# Antibody replacements against a molybdopterin synthase sulfur carrier subunit

The target is the molybdopterin synthase sulfur carrier subunit from Rhodothermales.

Target sequence: MEGEERGGCWIGPAPDAFRGRPSSPFVQASPHVTVRVLLFDVLRREVGASEVTAEVPDGGTAGLLLDQLAEAHAPVARHRPVVRLAVNRRYVPAETPLADGDEVALITPVSGG

Starting antibody Fv, with heavy chain (HC) and light chain (LC) each numbered sequentially: VH: QVQLVQSGAEVRKPGASTKVSCKASGYTFTYYSMHWVRQAPGQGLEWMGIIQPRSGTATYAQKLQGRVTMTRDTSTSTVYMELSSLRSEDTAVYYCARVLLAVVTESPPLNYWGQGTLVTVSS VL: QSVLTQPSSVSGTPGQRVTISCSGSSSNIGGNSVNWYQQLPGTAPKLLIYGNNNRPSGVPDRFSGSKSGTSASLAISGLQSEDEADYYCAAIDDSLDALVFGGGTKLTVL

Structure prediction before any mutation:
Amino acid sequence: MEGEERGGCWIGPAPDAFRGRPSSPFVQASPHVTVRVLLFDVLRREVGASEVTAEVPDGGTAGLLLDQLAEAHAPVARHRPVVRLAVNRRYVPAETPLADGDEVALITPVSGG
Amino acid sequence: QVQLVQSGAEVRKPGASTKVSCKASGYTFTYYSMHWVRQAPGQGLEWMGIIQPRSGTATYAQKLQGRVTMTRDTSTSTVYMELSSLRSEDTAVYYCARVLLAVVTESPPLNYWGQGTLVTVSS
Amino acid sequence: QSVLTQPSSVSGTPGQRVTISCSGSSSNIGGNSVNWYQQLPGTAPKLLIYGNNNRPSGVPDRFSGSKSGTSASLAISGLQSEDEADYYCAAIDDSLDALVFGGGTKLTVL
């Protein structure tokens, strides 16, 4: 029940008091938080999605998330030098810690290029 | 840049043990689980187990339970895989591999791999 | 005797589209995502597709993946000689509590 259905659709951190889950070694391999990543403009087009769900290690920052997304998505890697990060609709420095359920937007300044 | 550098090739006799190391660099070692995967000559890939470097907790493939131990040393950013009671069918290339974390998927993707360590078991 | 079944070999000519199948069960592909790995001779595997249909950085867009029911497929369009390699599907198996791989498919470019 935790599978693709939550990862592929935006059903991420629904306000659901219940999550019931298996003790799979892969699910509990390391502590993490789950965030919503919002993609706009060129990133949205080239990644092919307006939103992805990502896991970040407990203690991880917005900058670490960007590094990980660049590993997962070539368009993010290509545009990385100009990407600005916003968490819960506020621009933040890369060192900003992320919390479970955070909304992280990747904003490019390109205006018509 | 992420690197996983493994210890060199080994030749062992049946009944002996082998301990392969995998030194990680270029990322925060304790943040990512590490998997071990082996490949016998001319054969496919076989998952051996997973270790979480932060806690040291490891889980092993049922087939290998009792013969394999995975440990780590956080001060050197190194994971270890020890396989005991070696048999000829344990001859294989042994790989460490790091998970790709920024994605939510049921099956962990392994996006960085060590160069492999050949362990030959022969009498 | 892999948990996930792949053809032992497939072939194609440059420019063609080829597909590699991966057949599993409800305990693995049916409930869990599929990853694909490319292995060039003498090298470590390389992640090619994750989460059924996503490409990590560095993988050309001529590689694509799909999943339906308990089966998955890797497609390679615009086949090139450097695509000659072994290809493995992989998924979690809930019954084994393990990551399982297909037996591998050798792709030959004619």
């Amino acid at each position: 029940m935790e599978g693709e259905e939550r990862g592929g659709c935006w059903i991420g951190p629904a306000p659901d008091a219940f999550r019931g889950r298996p003790s799979s070694p892969f699910v509990q391999a390391s502590p993490h938080v789950t965030v919503r990543v919002l993609l706009f403009d060129v990133l949205r087009r080239e990644v092919g999605a307006s939103e992805v769900t990502a896991e970040v290690p407990d203690g991880g920052t917005a900058g670490l998330l960007l590094d990980q997304l660049a590993e997962a998505h070539a368009p993010v890697a290509r545009h990385r030098p100009v990407v600005r990060l916003a968490v819960n609709r506020r621009y933040v420095p890369a060192e900003t810690p992320l919390a479970d359920g955070d909304e992280v937007a990747l904003i490019t300044p390109v205006s018509g290029g | 840049q992420v690197q996983l550098v493994q210890s060199g090739a080994e030749v062992r006799k049946p009944g002996a043990s082998t301990k392969v190391s995998c030194k990680a660099s270029g990322y925060t070692f304790t943040y990512y689980s590490m998997h071990w995967v082996r490949q016998a000559p001319g054969q496919g890939l076989e998952w051996m187990g997973i270790i979480q470097p932060r806690s040291g907790t490891a889980t092993y493939a049922q087939k290998l339970q009792g013969r394999v131990t995975m440990t780590r040393d956080t001060s050197t950013s190194t994971v270890y895989m020890e396989l005991s009671s070696l048999r000829s069918e344990d001859t294989a290339v042994y790989y460490c591999a790091r998970v790709l974390l920024a994605v939510v998927t049921e099956s962990p993707p392994l996006n960085y791999w060590g160069q492999g360590t050949l362990v030959t078991v022969s009498s | 005797q892999s948990v996930l079944t792949q053809p032992s070999s497939v072939s194609g000519t440059p420019g063609q589209r080829v597909t590699i199948s991966c057949s599993g069960s409800s305990s693995n592909i049916g409930g869990n995502s599929v990853n694909w790995y490319q292995q060039l001779p003498g090298t470590a595997p390389k992640l090619l597709i994750y989460g059924n249909n996503n490409r990590p950085s560095g993988v050309p867009d001529r590689f694509s993946g799909s999943k339906s029911g308990t089966s998955a497929s890797l497609a390679i369009s615009g086949l090139q000689s450097e695509d000659e390699a072994d290809y493995y599907c992989a998924a979690i198996d809930d019954s084994l509590d393990a990551l399982v791989f297909g037996g591998g498919t050798k792709l030959t470019v004619l």

All structures and outcomes here are computational predictions, not measurements.

1. This mutant combines four HC replacements: Q to I at position 52, V to S at 104, E to R at 106 and L to N at 110. Predicted affinity is much lower than for the starting design, and no reliable binding pose emerges. Originally, HC Q52 hydrogen-bonds to the backbone of target A29, and HC V104 rests on the target strand T53–E55. Isoleucine cannot make that bond and serine offers less nonpolar surface, but no single replacement can be blamed.

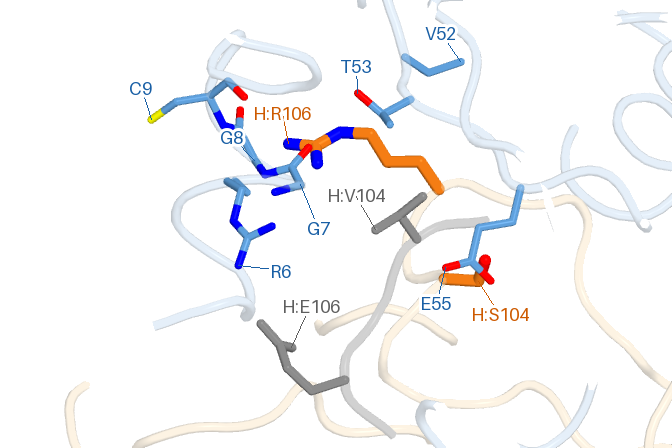
HC E106R and V104S, overlaid on the earlier pose near target R6–C9, T53 and E55, with old side chains gray, new ones orange and target residues blue. Only one of the repeated predictions is pictured each time, with dashes for its possible hydrogen bonds; a bond that most other predictions lack is treated as absent in the text.

2. Replacing P with D at LC position 56 is predicted to be strongly deleterious, leaving the pose uncertain. The proline only grazes target E71 and A72, but its neighbor LC S57 hydrogen-bonds to the target backbone around the end of that helix. Aspartate may be repelled by target E71, or losing the rigid proline may unsettle LC S57.

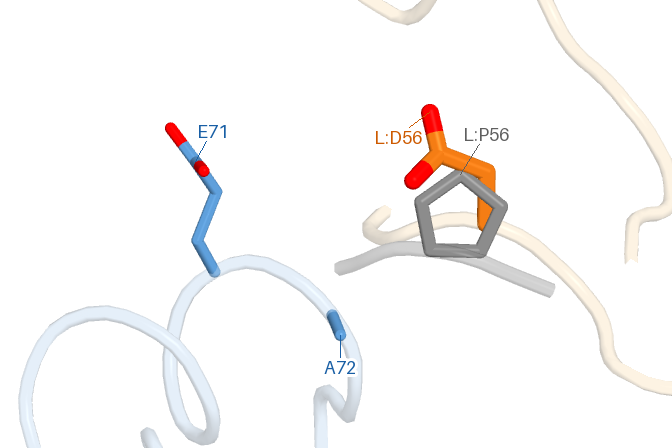
LC P56D beside target E71 and A72.

3. For Y to L at HC position 31, in CDR-H1, the predicted effect is negative. Tyrosine lies against target P57 and L64, whereas leucine reaches only P57. Elsewhere, HC I50 gains contact with target P25, but HC N111 and Y112 let go of target E71. The longer aromatic side chain seems better able to span the strand and the helix.

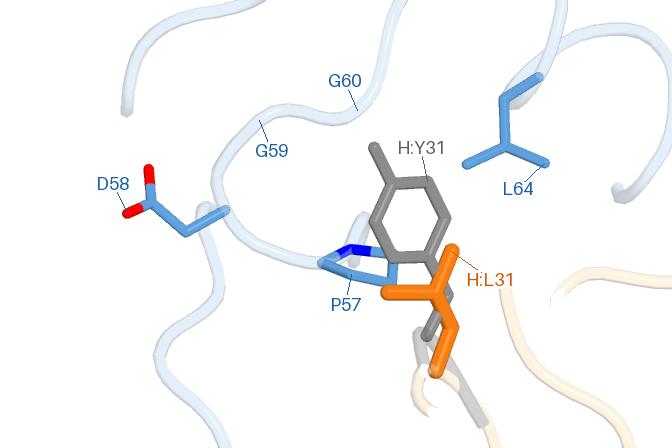
HC Y31L with target P57–G60 and L64.

4. Here HC Y to L at position 31 is joined by I to T at 50, L to V at 100 and P to D at 108. Predicted affinity falls sharply, and the complex cannot be modelled with confidence. HC I50 and P108 normally flank target F26, while HC L100 sits on target E71 and A72. Polar groups beside a phenyl ring are a plausible liability, though these replacements cannot be judged separately.

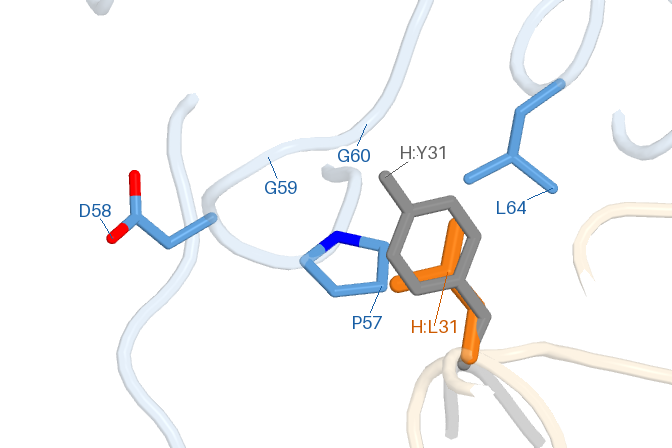
HC Y31L near target P57–G60 and L64.

5. Predicted affinity is lower with N to R at LC position 52. Neither residue touches the target consistently, yet the pose moves. HC A102 gains a backbone hydrogen bond with target E55, while LC S57 loses its bonds to target H73 and A74, and HC N111 its bond to target E71. A looser hold on the helix end may be the cost, but the contacts do not show how arginine causes it.

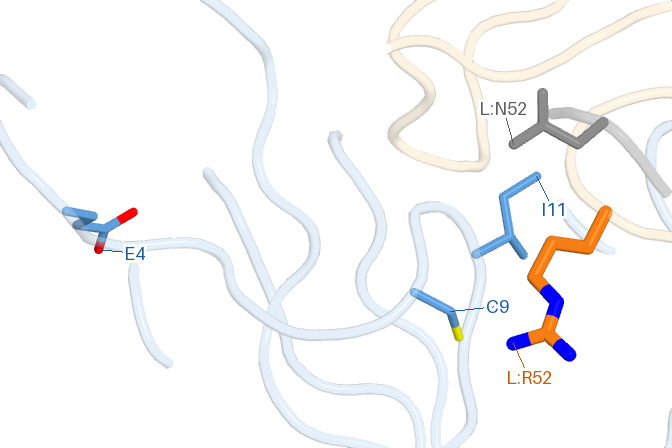
LC N52R with target E4, C9 and I11.

6. The replacement of S by A at HC position 33 is predicted to be beneficial, and this mutant becomes the best design so far. Serine brushes target A29; alanine, in a shifted pose, brushes target F26 and V27. HC H35 gains a hydrogen bond to the backbone of target F26, although HC N111 loses its bond to target E71. Dropping the hydroxyl may let this nonpolar stretch of target loop settle more comfortably.

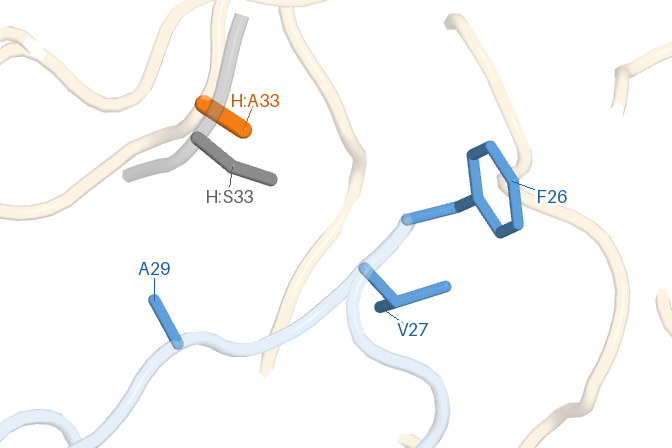
HC S33A beside target F26, V27 and A29.

7. Changing E to P at HC position 106, in CDR-H3, has a negative predicted effect. In the best design so far, this glutamate forms a salt bridge with target R21, and its backbone hydrogen-bonds to target S24. Proline keeps neither. As the pose shifts, LC D94 and D97 pick up target R21, but HC H35 loses its hydrogen bond to target F26 and HC I50 its packing there. The glutamate's contacts appear useful in this particular pose.

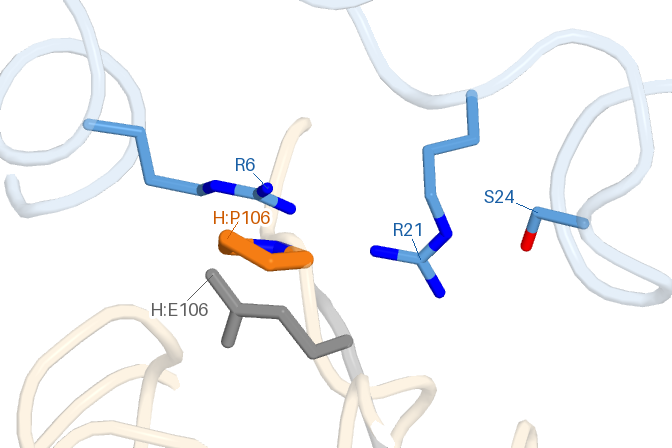
HC E106P with target R6, R21 and S24.

8. This mutant carries HC H to I at position 35, I to M at 50 and Q to P at 52, plus LC D to W at 97. Together they are predicted to be roughly neutral and are not kept. HC positions 35 and 52 give up hydrogen bonds to the backbone of target F26 and P25. In exchange, HC M50 and P52 contact target A29, and LC W97 spreads over target P22, S24 and P25. Added packing may offset the lost bonds.

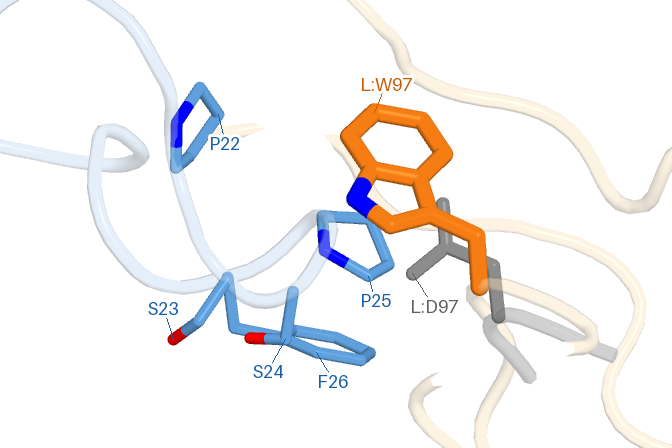
LC D97W alongside target P22–F26.

9. With T in place of A at HC position 102, predicted affinity is lower. Alanine nestles against Q68 on the target helix; threonine loses that contact and only skims target E55. Its larger, branched side chain probably fits poorly at this point in CDR-H3.

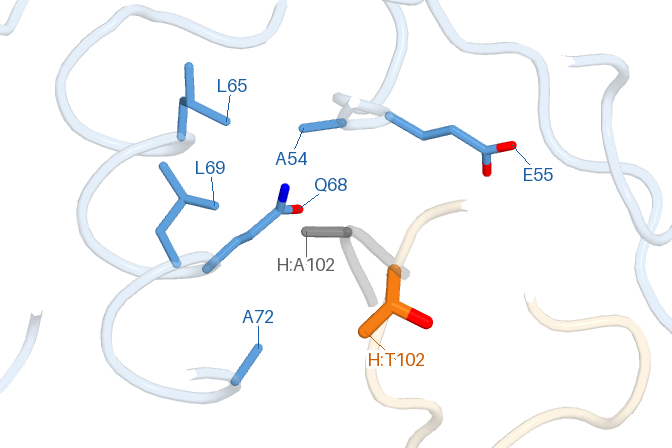
HC A102T among target A54, E55, L65, Q68, L69 and A72.

10. The predicted effect of L to G at HC position 101 is positive, making this the best design so far. Leucine contacts target V27, Q28, P57 and Q68, while glycine comes only lightly against target Q68, E71 and A72. In the new pose, HC Y32 meets target P57 and HC Q52 hydrogen-bonds to target S30, though HC H35 loses its bond to target F26 and LC Y50 its packing on target A72. Leucine may have been a wedge, so its many contacts need not have been favorable.

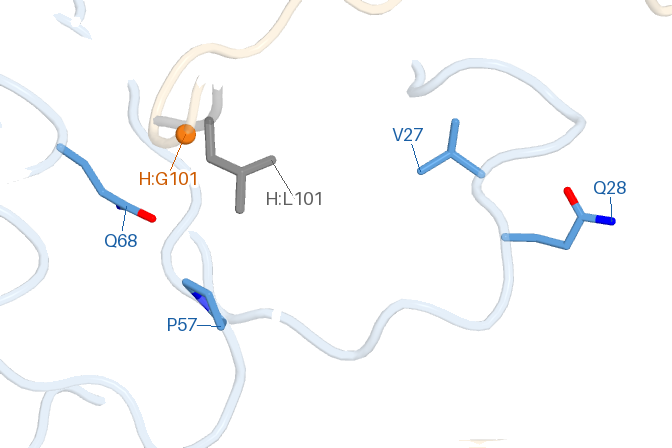
HC L101G with target V27, Q28, P57 and Q68.

11. Exchanging R for K at HC position 98 is predicted to be deleterious. Both residues make only marginal contact with target E71, and the one loss is between HC L100 and target A72. Since the charge is unchanged, arginine's broad guanidinium group may help support CDR-H3, but the contacts offer little explanation.

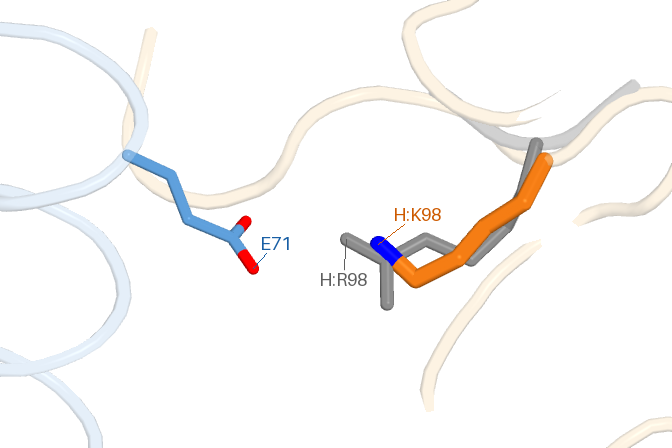
HC R98K near target E71.

12. Predicted affinity is essentially unchanged by V to R at HC position 104, and valine stays. Valine lies along target T53, A54 and E55. Arginine keeps T53 and E55, reaches target F18 and adds a salt bridge with E55, while the shifted pose costs HC Q52 its bond to target S30. That loss, or the cost of ordering a long charged side chain, may cancel the gain.

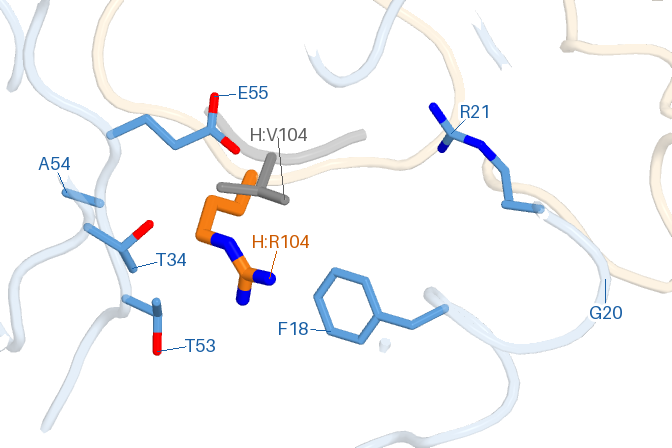
HC V104R with target F18, R21 and T53–E55.

13. A mutant with L to Y at HC position 100 has far lower predicted affinity and no dependable pose. Leucine fits against target E71 and A72 on the face of the helix. A rigid aromatic ring is probably too large for that space.

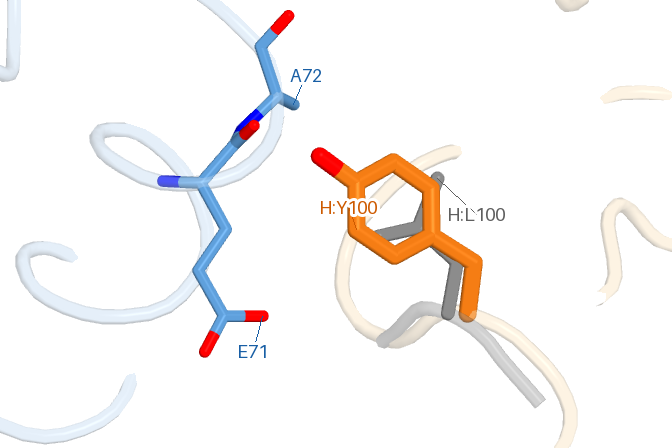
HC L100Y beside target E71 and A72.

14. Four HC replacements come together: R to H at position 54, A to G at 102, V to A at 104 and E to P at 106. Predicted affinity is higher, and all are kept. HC H54 rests on target P31, which arginine only grazed. HC G102 trades contacts with target E55 and Q68 for a backbone hydrogen bond to target Q28, and HC A104 retains only target T53. The pose shifts, and HC A33 also bonds with the backbone of target Q28. Proline at HC 106 again makes no lasting contact, but the glutamate is by now scarcely engaged, so there may be less to lose than in mutant 7. Smaller side chains may let the target loop approach, though no replacement can be credited alone.

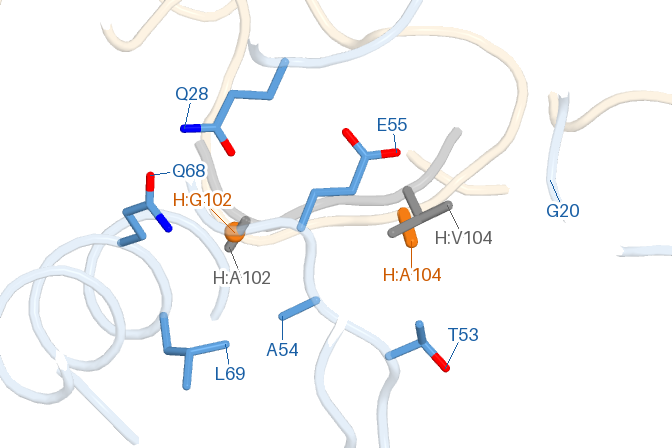
HC V104A and A102G with target Q28, T53–E55, Q68 and L69.

Mutant 14 is the best overall, with much higher predicted affinity than the starting design and a confidently modelled interface. It carries HC S33A, R54H, L101G, A102G, V104A and E106P, with the LC unchanged.

Final sequence: VH: QVQLVQSGAEVRKPGASTKVSCKASGYTFTYYAMHWVRQAPGQGLEWMGIIQPHSGTATYAQKLQGRVTMTRDTSTSTVYMELSSLRSEDTAVYYCARVLGGVATPSPPLNYWGQGTLVTVSS VL: QSVLTQPSSVSGTPGQRVTISCSGSSSNIGGNSVNWYQQLPGTAPKLLIYGNNNRPSGVPDRFSGSKSGTSASLAISGLQSEDEADYYCAAIDDSLDALVFGGGTKLTVL

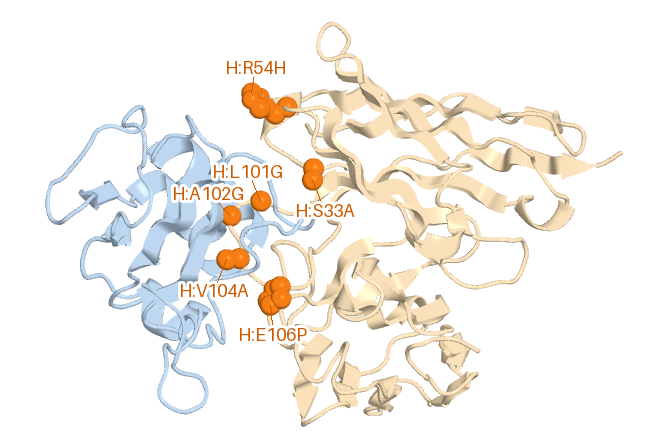
The final complex, with the target pale blue, the antibody pale orange and side chains that differ from the start as orange spheres.

The predictions favor a binder that holds both the target's P25–P31 loop and its helix around Q68–A74. On the loop, target P25 and F26 take nonpolar partners: HC W47, I50 and P108, and LC I92. The loop's backbone accepts a polar partner in HC Q52, while target Q28 bonds with the backbone of HC Y31, A33 and G102. Small residues are favored nearby, with alanine at HC 33 and glycine at HC 101 each supported by a single replacement.

On the helix side, the predictions favor an aromatic HC Y31 spanning target P57 and L64, leucine at HC 100 against target E71 and A72, and arginine at HC 98 by target E71. In the final model, HC Y32 and Y112 and LC Y50 and S57 add hydrogen bonds, with proline preferred to aspartate at LC 56. HC 104, on the target strand, appears more tolerant, and the value of glutamate at HC 106 seems to depend on the pose.

The replacements to avoid, by these predictions, are added bulk at HC 100 or 102, leucine at HC 31, lysine at HC 98, aspartate at LC 56 and arginine at LC 52. Room for the two backbones to meet appears more valuable here than extra side-chain contact.